Antibody variants against an HPr domain-containing protein

Our target is an HPr domain-containing protein from Eubacteriales, and the sequence we use may be just one domain of it. The site spans two helical stretches and an adjoining loop.

Here is the target: MSEVKVMFNTLEDIRKYLRALDSFNGDLDLQYESQIVDGKSLLGILSLGIGKLLNLKLHYGNPDELMEKIGFCCCR

And here is the starting antibody Fv: VH: QVQLVQSGAEVKKPGASVKVSCKAFGYTLTKYLIHWVRQAPGQGLEWVGWIFPKNGFTKYAQKFQGRVTMTRDTSISTAYMELSRLRSDDTAVYYCARGIETLRGTSYYVWGQGTMVTVSS VL: DIQMTQSPSSVSASVGDRVTIACRASQDIRKYLNWYQQRPGKAPQLLIYAASSLQSGVPSRFSGSGSGTDFTLTINSLQPEDFATYYCQQGYEFPMTFGGGTKLEIK

Structure prediction before any mutation:
Amino acid sequence: MSEVKVMFNTLEDIRKYLRALDSFNGDLDLQYESQIVDGKSLLGILSLGIGKLLNLKLHYGNPDELMEKIGFCCCR
Amino acid sequence: QVQLVQSGAEVKKPGASVKVSCKAFGYTLTKYLIHWVRQAPGQGLEWVGWIFPKNGFTKYAQKFQGRVTMTRDTSISTAYMELSRLRSDDTAVYYCARGIETLRGTSYYVWGQGTMVTVSS
Amino acid sequence: DIQMTQSPSSVSASVGDRVTIACRASQDIRKYLNWYQQRPGKAPQLLIYAASSLQSGVPSRFSGSGSGTDFTLTINSLQPEDFATYYCQQGYEFPMTFGGGTKLEIK
């Protein structure tokens, strides 16, 4: 539950995701293969790639609240 | 000092293509989006698209989709915009601008000096 | 696309005057509204971002207000260098769109 698959197809998808997390009290990363970025960094996430299946790793925070906020970008 | 310097003015015939360059000084090109914005004589500003120089990703305004190509060469800190199948209503000053992208939206603090492109029949 | 409507299209004013320029968005853009100044033959310069935040180096006589759909740029005590064209721009979603501009001319 601390690790979720997400995908972004546009910069606007990344903005929607970040706006959903604006009130989320948690610490999370996004990972593609060996690359890890701050899960709250817009250009960091864009650098991982558009249309890529990313791993979201929750290090601190409520996983149920997280899924409520970002379920729309979860996949597979 | 952070600066964007563009290539010189161009005069083209309808149907031709133009490629405008935008060279970055004083910062790392790959850290920000580069946007292109144009302004027809005596008119307002129109967003053309952006490129992310780190990975080459682009987004174009729909009216330019299929006619515009944005590229970069990070080894010389330079972004490019190429517009093809030119017509007289493409006559404008073309600006590159460094985007600031936050949760509070997109703004443009650093602008190139502009490149006048004239398309005459 | 988000349409930005700016008024008035031109203003005649004197040095020392107070001028107010309006900008209206076709949908709620929260506070994601920027203001630019453009002098003839020059690139636009950012004055205000996030509706009311003054860009570094911009004189305090410039101020911005508003949220949602209605926004205002105010210039207090006009100076000779303030005679230029002013544009609003929504930064909320692509395509980024600009107002039609307000030309501020000396009376």

Numbering is sequential along each chain rather than by an antibody scheme. One helical stretch of the target presents the charged residues E12, R15, R19 and D22 among the leucines L11 and L18. The other presents L42, L43, L46 and S47, followed by G49 and I50 in the loop. At the outset, CDR-H3 and the light chain meet the first stretch, while CDR-H2 covers much of the second.

All the structures and binding effects here come from computation, with no measurement behind them. Each step mutates the best variant so far, which we call the working design, and is compared with it.

1. We begin with heavy-chain K31S, in CDR-H1, and predicted binding is stronger. The lysine only grazes target L43, and so does the serine. A long, positive side chain gives way to a small, neutral one at the rim, but the contacts do not explain the gain. K31S enters the working design.

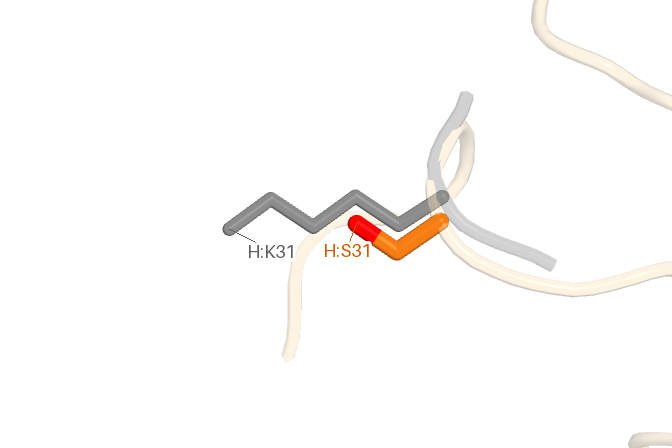
Heavy-chain K31S, with the old side chain gray and the new one orange; target residues, blue in these close-ups, are too distant to appear here. Here and below, any dashes link polar atoms that lie close in one sampled model; the text goes by what most predictions agree on, which may be fewer bonds.

2. With heavy-chain E101R, in CDR-H3, predicted binding is far weaker. The glutamate forms a salt bridge with target R15 and rests against target L42. The variant cannot be placed reliably on the target, so its contacts are unknown, but the likely trouble is that an attraction to R15 becomes a repulsion. We keep the glutamate.

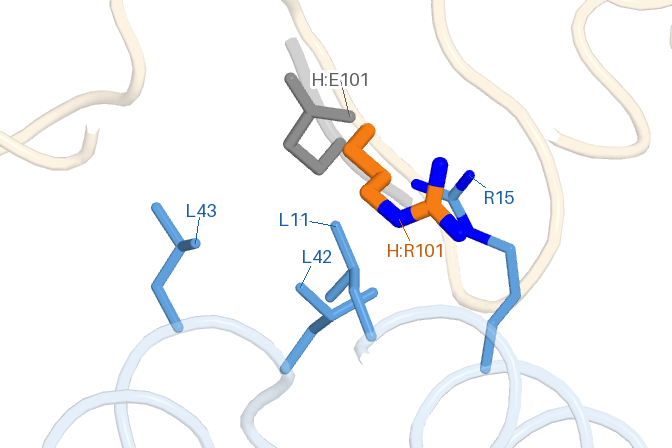
Heavy-chain E101R, laid onto the working design's pose, with target L11, R15, L42 and L43.

3. Next is light-chain Y92I, in CDR-L3, and the modelled interface deteriorates. The tyrosine lies against target R19 and hydrogen-bonds to it through its own backbone. Isoleucine only brushes target R15 and R19. A flat ring probably gives arginine a better surface than a short, branched side chain does, and the tyrosine stays.

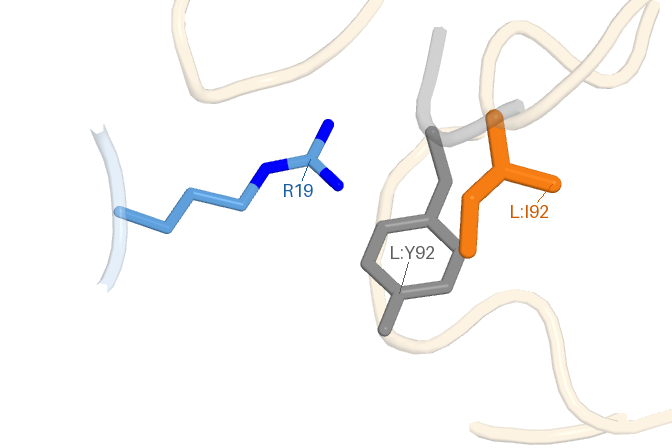
Light-chain Y92I beside target R19.

4. Light-chain Y32D/F94A changes CDR-L1 and CDR-L3 together, and the modelled interface improves greatly. At position 32, packing against target R19 becomes a salt bridge. At position 94, alanine gives up the ring's packing against target L11 and E12 but retains the backbone hydrogen bond to E12. Nearby, light-chain E93 settles against E12, light-chain R30 comes close to the like charge of R19, and light-chain Y92 loses its backbone bond to R19. The salt bridge is a plausible source of the gain, but we cannot separate the two mutations. Both are carried forward.

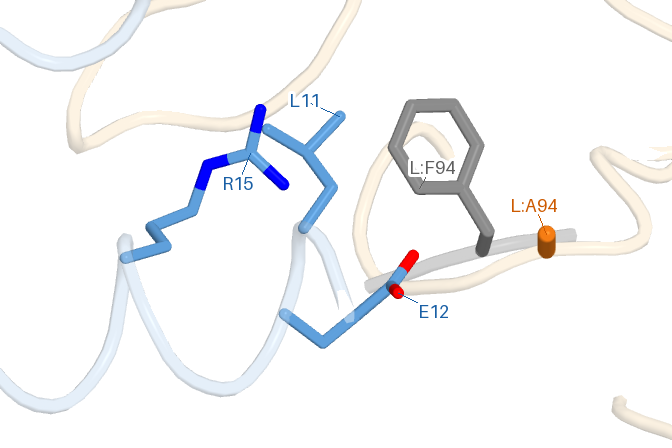
Light-chain F94A with target L11, E12 and R15.

5. Heavy-chain E101L makes predicted binding much weaker. Leucine might suit target L42, but it cannot replace the salt bridge to target R15, and no dependable bound arrangement emerges. With a neutral and a positive replacement both faring badly, we can infer that the negative charge itself matters. The glutamate remains.

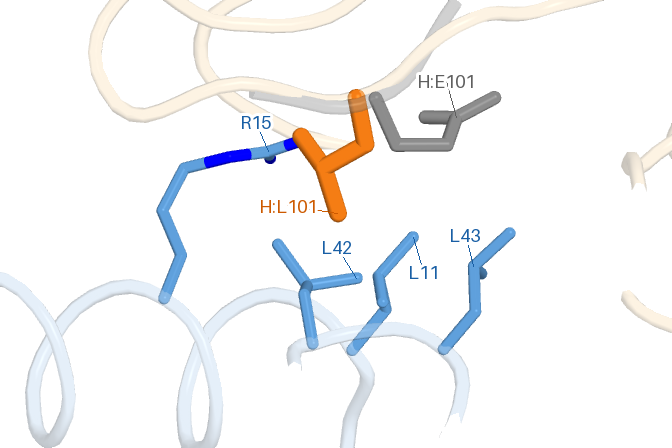
Heavy-chain E101L, superimposed on the working design's pose, with target L11, R15, L42 and L43.

6. For heavy-chain F57Y/T106W, in CDR-H2 and CDR-H3, predicted binding falls steeply. In the working design, F57 lies against target G49 and I50, and T106 hydrogen-bonds to target R15. The variant's placement is too uncertain to read. A bulky tryptophan may crowd the space around R15, though the tyrosine's added hydroxyl could also contribute. Neither mutation is kept.

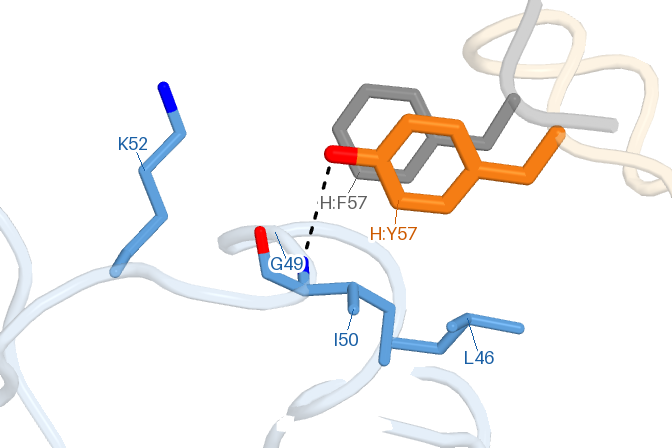
Heavy-chain F57Y with target L46, G49, I50 and K52.

7. Now take heavy-chain T102M, in CDR-H3: the modelled interface deteriorates sharply. Threonine and methionine both make a backbone hydrogen bond to target R15, and the visible loss lies elsewhere, in the packing of light-chain R30 against target R19. That hardly explains so large an effect. Perhaps the branched threonine helps shape the loop, and we retain it.

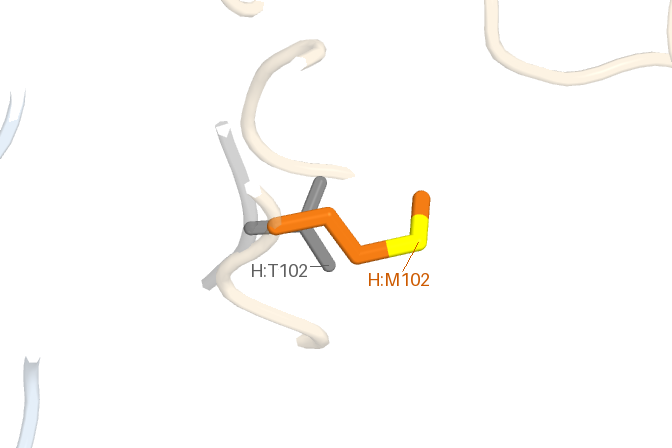
Heavy-chain T102M, with no target residue near enough to draw.

8. Light-chain R30Y, in CDR-L1, leaves predicted binding about the same. The arginine leans on target R19 despite their shared positive charge. Tyrosine removes that repulsion but scarcely reaches R19, and heavy-chain R104 now brings its own positive charge close. These effects may cancel, and the working design is unchanged.

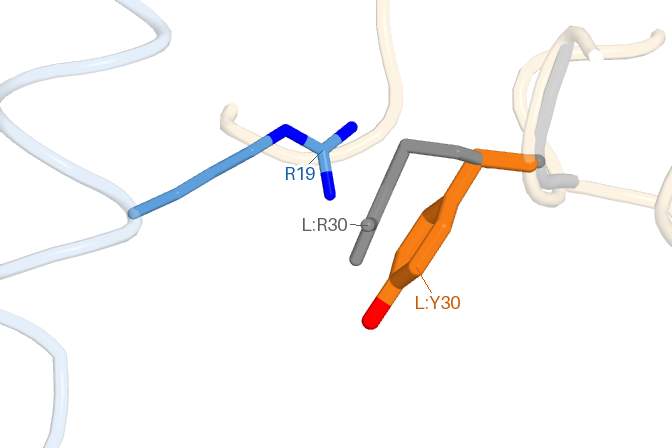
Light-chain R30Y beside target R19.

9. With heavy-chain F57L, the modelled interface improves. Where phenylalanine meets target G49 and I50, leucine meets target L46 and I50, and heavy-chain N55 gains a hydrogen bond to the backbone of target S47. The smaller hydrophobic side chain may fit these aliphatic neighbours better and let CDR-H2 settle against the helix. F57L joins the working design.

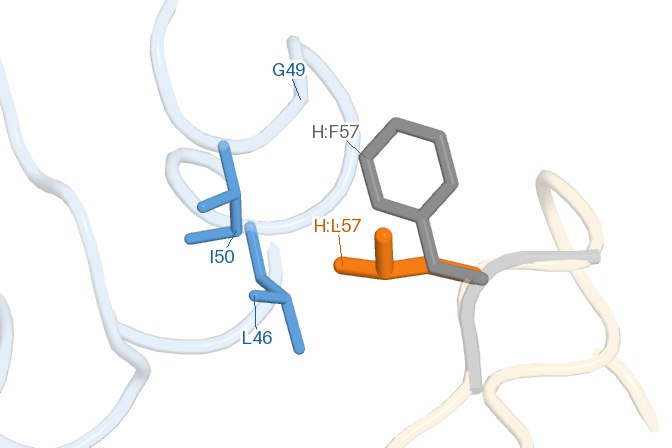
Heavy-chain F57L with target L46, G49 and I50.

10. At the same position, heavy-chain L57N gives weaker predicted binding. The leucine's packing against target L46 and I50 dwindles to a light touch on G49 and I50, and heavy-chain L33 loses its packing against target L43. Asparagine is close to leucine in size but polar, which suggests that this patch needs hydrophobic character. Leucine stays.

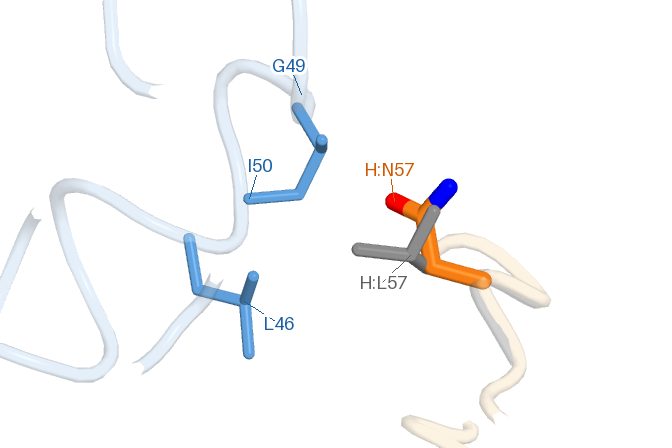
Heavy-chain L57N with target L46, G49 and I50.

11. Light-chain E93Y, in CDR-L3, makes no appreciable difference to predicted binding. Glutamate and tyrosine both rest against target E12. Their chemistry differs widely, so this contact seems fairly indifferent to which is present. We continue with glutamate.

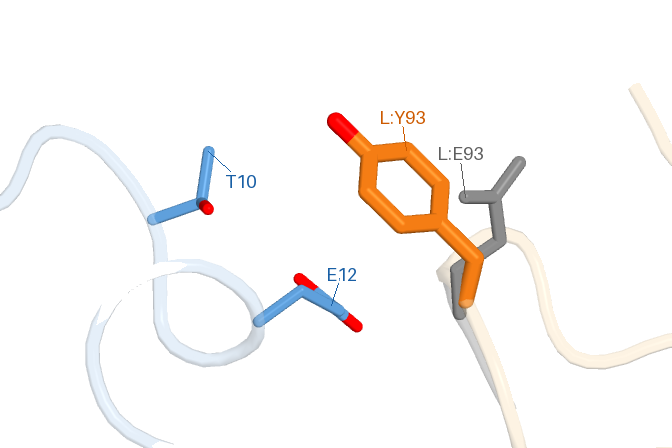
Light-chain E93Y with target T10 and E12.

12. Heavy-chain T106E comes next, and predicted binding is far weaker. The threonine's hydrogen bond to target R15 becomes a salt bridge, with added packing against target L11. However, the new glutamate sits near the negative charge of target E12, and heavy-chain E101 loses its own bridge to R15. The newcomer apparently displaces an existing partner while adding repulsion, so a new salt bridge need not be a net gain. We keep threonine.

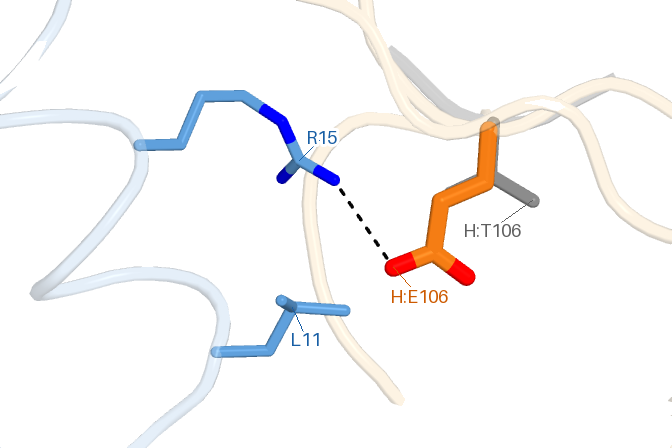
Heavy-chain T106E with target L11 and R15.

13. Under light-chain D32T, the modelled interface deteriorates badly. The aspartate's salt bridge to target R19 gives way to a marginal contact, and light-chain R30 no longer rests against R19. Here position 32 changes alone, which supports the idea that a negative charge opposite this arginine is valuable. Aspartate remains.

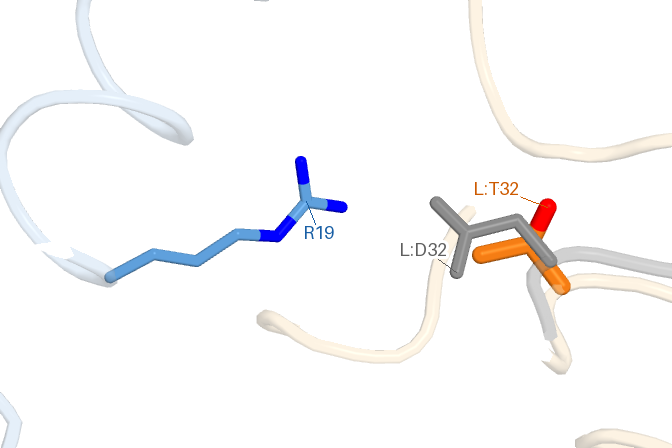
Light-chain D32T beside target R19.

14. We pair heavy-chain F52Y, in CDR-H2, with light-chain E93P, and predicted binding is much weaker. Tyrosine keeps the packing against target L46 and S47 and adds a hydrogen bond to the backbone of target L43, while proline still meets target E12. Light-chain Y92 gains packing against E12 and a hydrogen bond to its backbone, and heavy-chain G105 gains a backbone bond to target R15. Heavy-chain L103, meanwhile, loses its packing against target D22. These contacts, mostly gains, do not explain the outcome, and we cannot blame either mutation alone. Both are dropped.

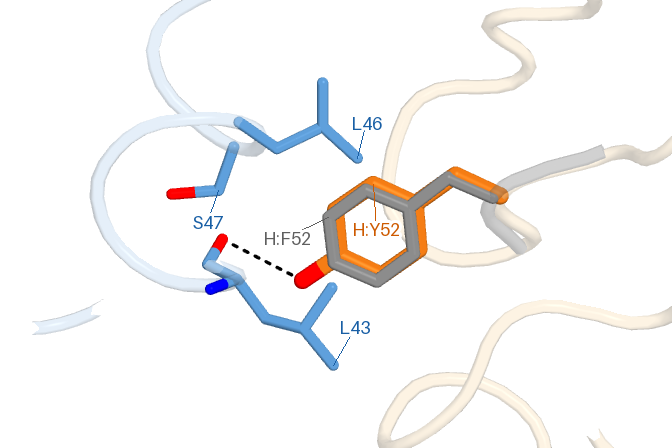
Heavy-chain F52Y with target L43, L46 and S47.

15. Heavy-chain G105I, in CDR-H3, causes a large deterioration of the modelled interface. Glycine only skims target R15 and R19, whereas isoleucine makes a backbone hydrogen bond to R15. Yet heavy-chain E101 loses its salt bridge to R15, and heavy-chain L103 its packing against target R19 and D22. The added bulk probably distorts the loop, and glycine stays.

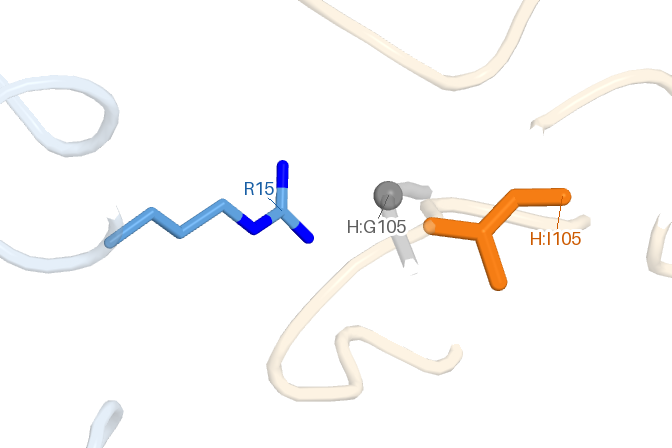
Heavy-chain G105I beside target R15.

16. With heavy-chain G105R, predicted binding is again far weaker. The same backbone bond to target R15 appears, but now target R19 loses its hydrogen bond from the backbone of heavy-chain L103, its packing with light-chain R30 and its salt bridge with light-chain D32. Since hydrophobic and charged replacements both disrupt their neighbours, glycine's small size or backbone freedom is the likely requirement. We retain it.

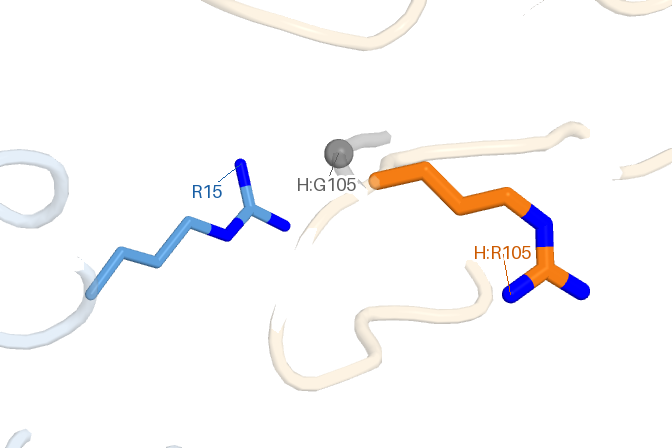
Heavy-chain G105R beside target R15.

17. Light-chain M96H, in CDR-L3, leaves the modelled interface about as good as before. Both side chains make only glancing contact with target E12, so there is presumably little to gain or lose. The working design keeps methionine.

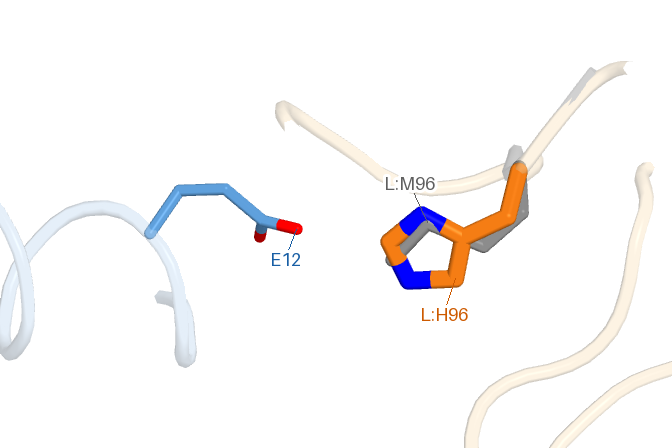
Light-chain M96H beside target E12.

The best variant overall is therefore the working design from step 9, carrying heavy-chain K31S/F57L and light-chain Y32D/F94A. Its predicted binding is far stronger than the starting design's, and its interface is modelled with confidence.

Here is its sequence: VH: QVQLVQSGAEVKKPGASVKVSCKAFGYTLTSYLIHWVRQAPGQGLEWVGWIFPKNGLTKYAQKFQGRVTMTRDTSISTAYMELSRLRSDDTAVYYCARGIETLRGTSYYVWGQGTMVTVSS VL: DIQMTQSPSSVSASVGDRVTIACRASQDIRKDLNWYQQRPGKAPQLLIYAASSLQSGVPSRFSGSGSGTDFTLTINSLQPEDFATYYCQQGYEAPMTFGGGTKLEIK

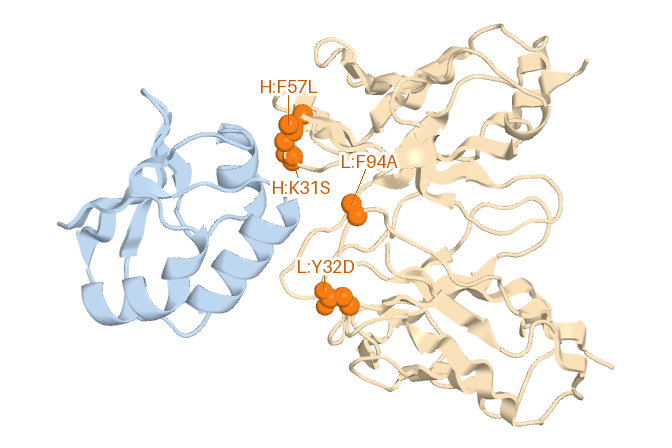
The whole final complex, with the target pale blue, the antibody pale orange and the side chains that differ from the start as orange spheres.

So what does this target want from a binder? The predictions favor an acidic partner for each arginine at the site: heavy-chain E101 for target R15, and light-chain D32 for target R19. Around them, they favor keeping CDR-H3 intact, with heavy-chain T102 and T106 hydrogen-bonding to R15, heavy-chain L103 lying across target L18, R19 and D22, and glycine at heavy-chain 105. Tyrosine is preferred to isoleucine at light-chain 92.

On the hydrophobic side, the predictions favor leucine at heavy-chain 57, against target L46 and I50. Heavy-chain L33, W50 and F52 supply neighbouring packing, although none is varied alone. Serine is preferred to lysine at heavy-chain 31, while alanine at light-chain 94 is supported only in combination with light-chain D32. Light-chain 30, 93 and 96 each tolerate the replacement tried singly.

The predictions argue against removing either acidic partner, adding a competing acid at heavy-chain 106, putting bulky side chains at heavy-chain 102 or 105, or making heavy-chain 57 polar. They favor a new contact most clearly when the existing salt bridges to the target's arginines survive it.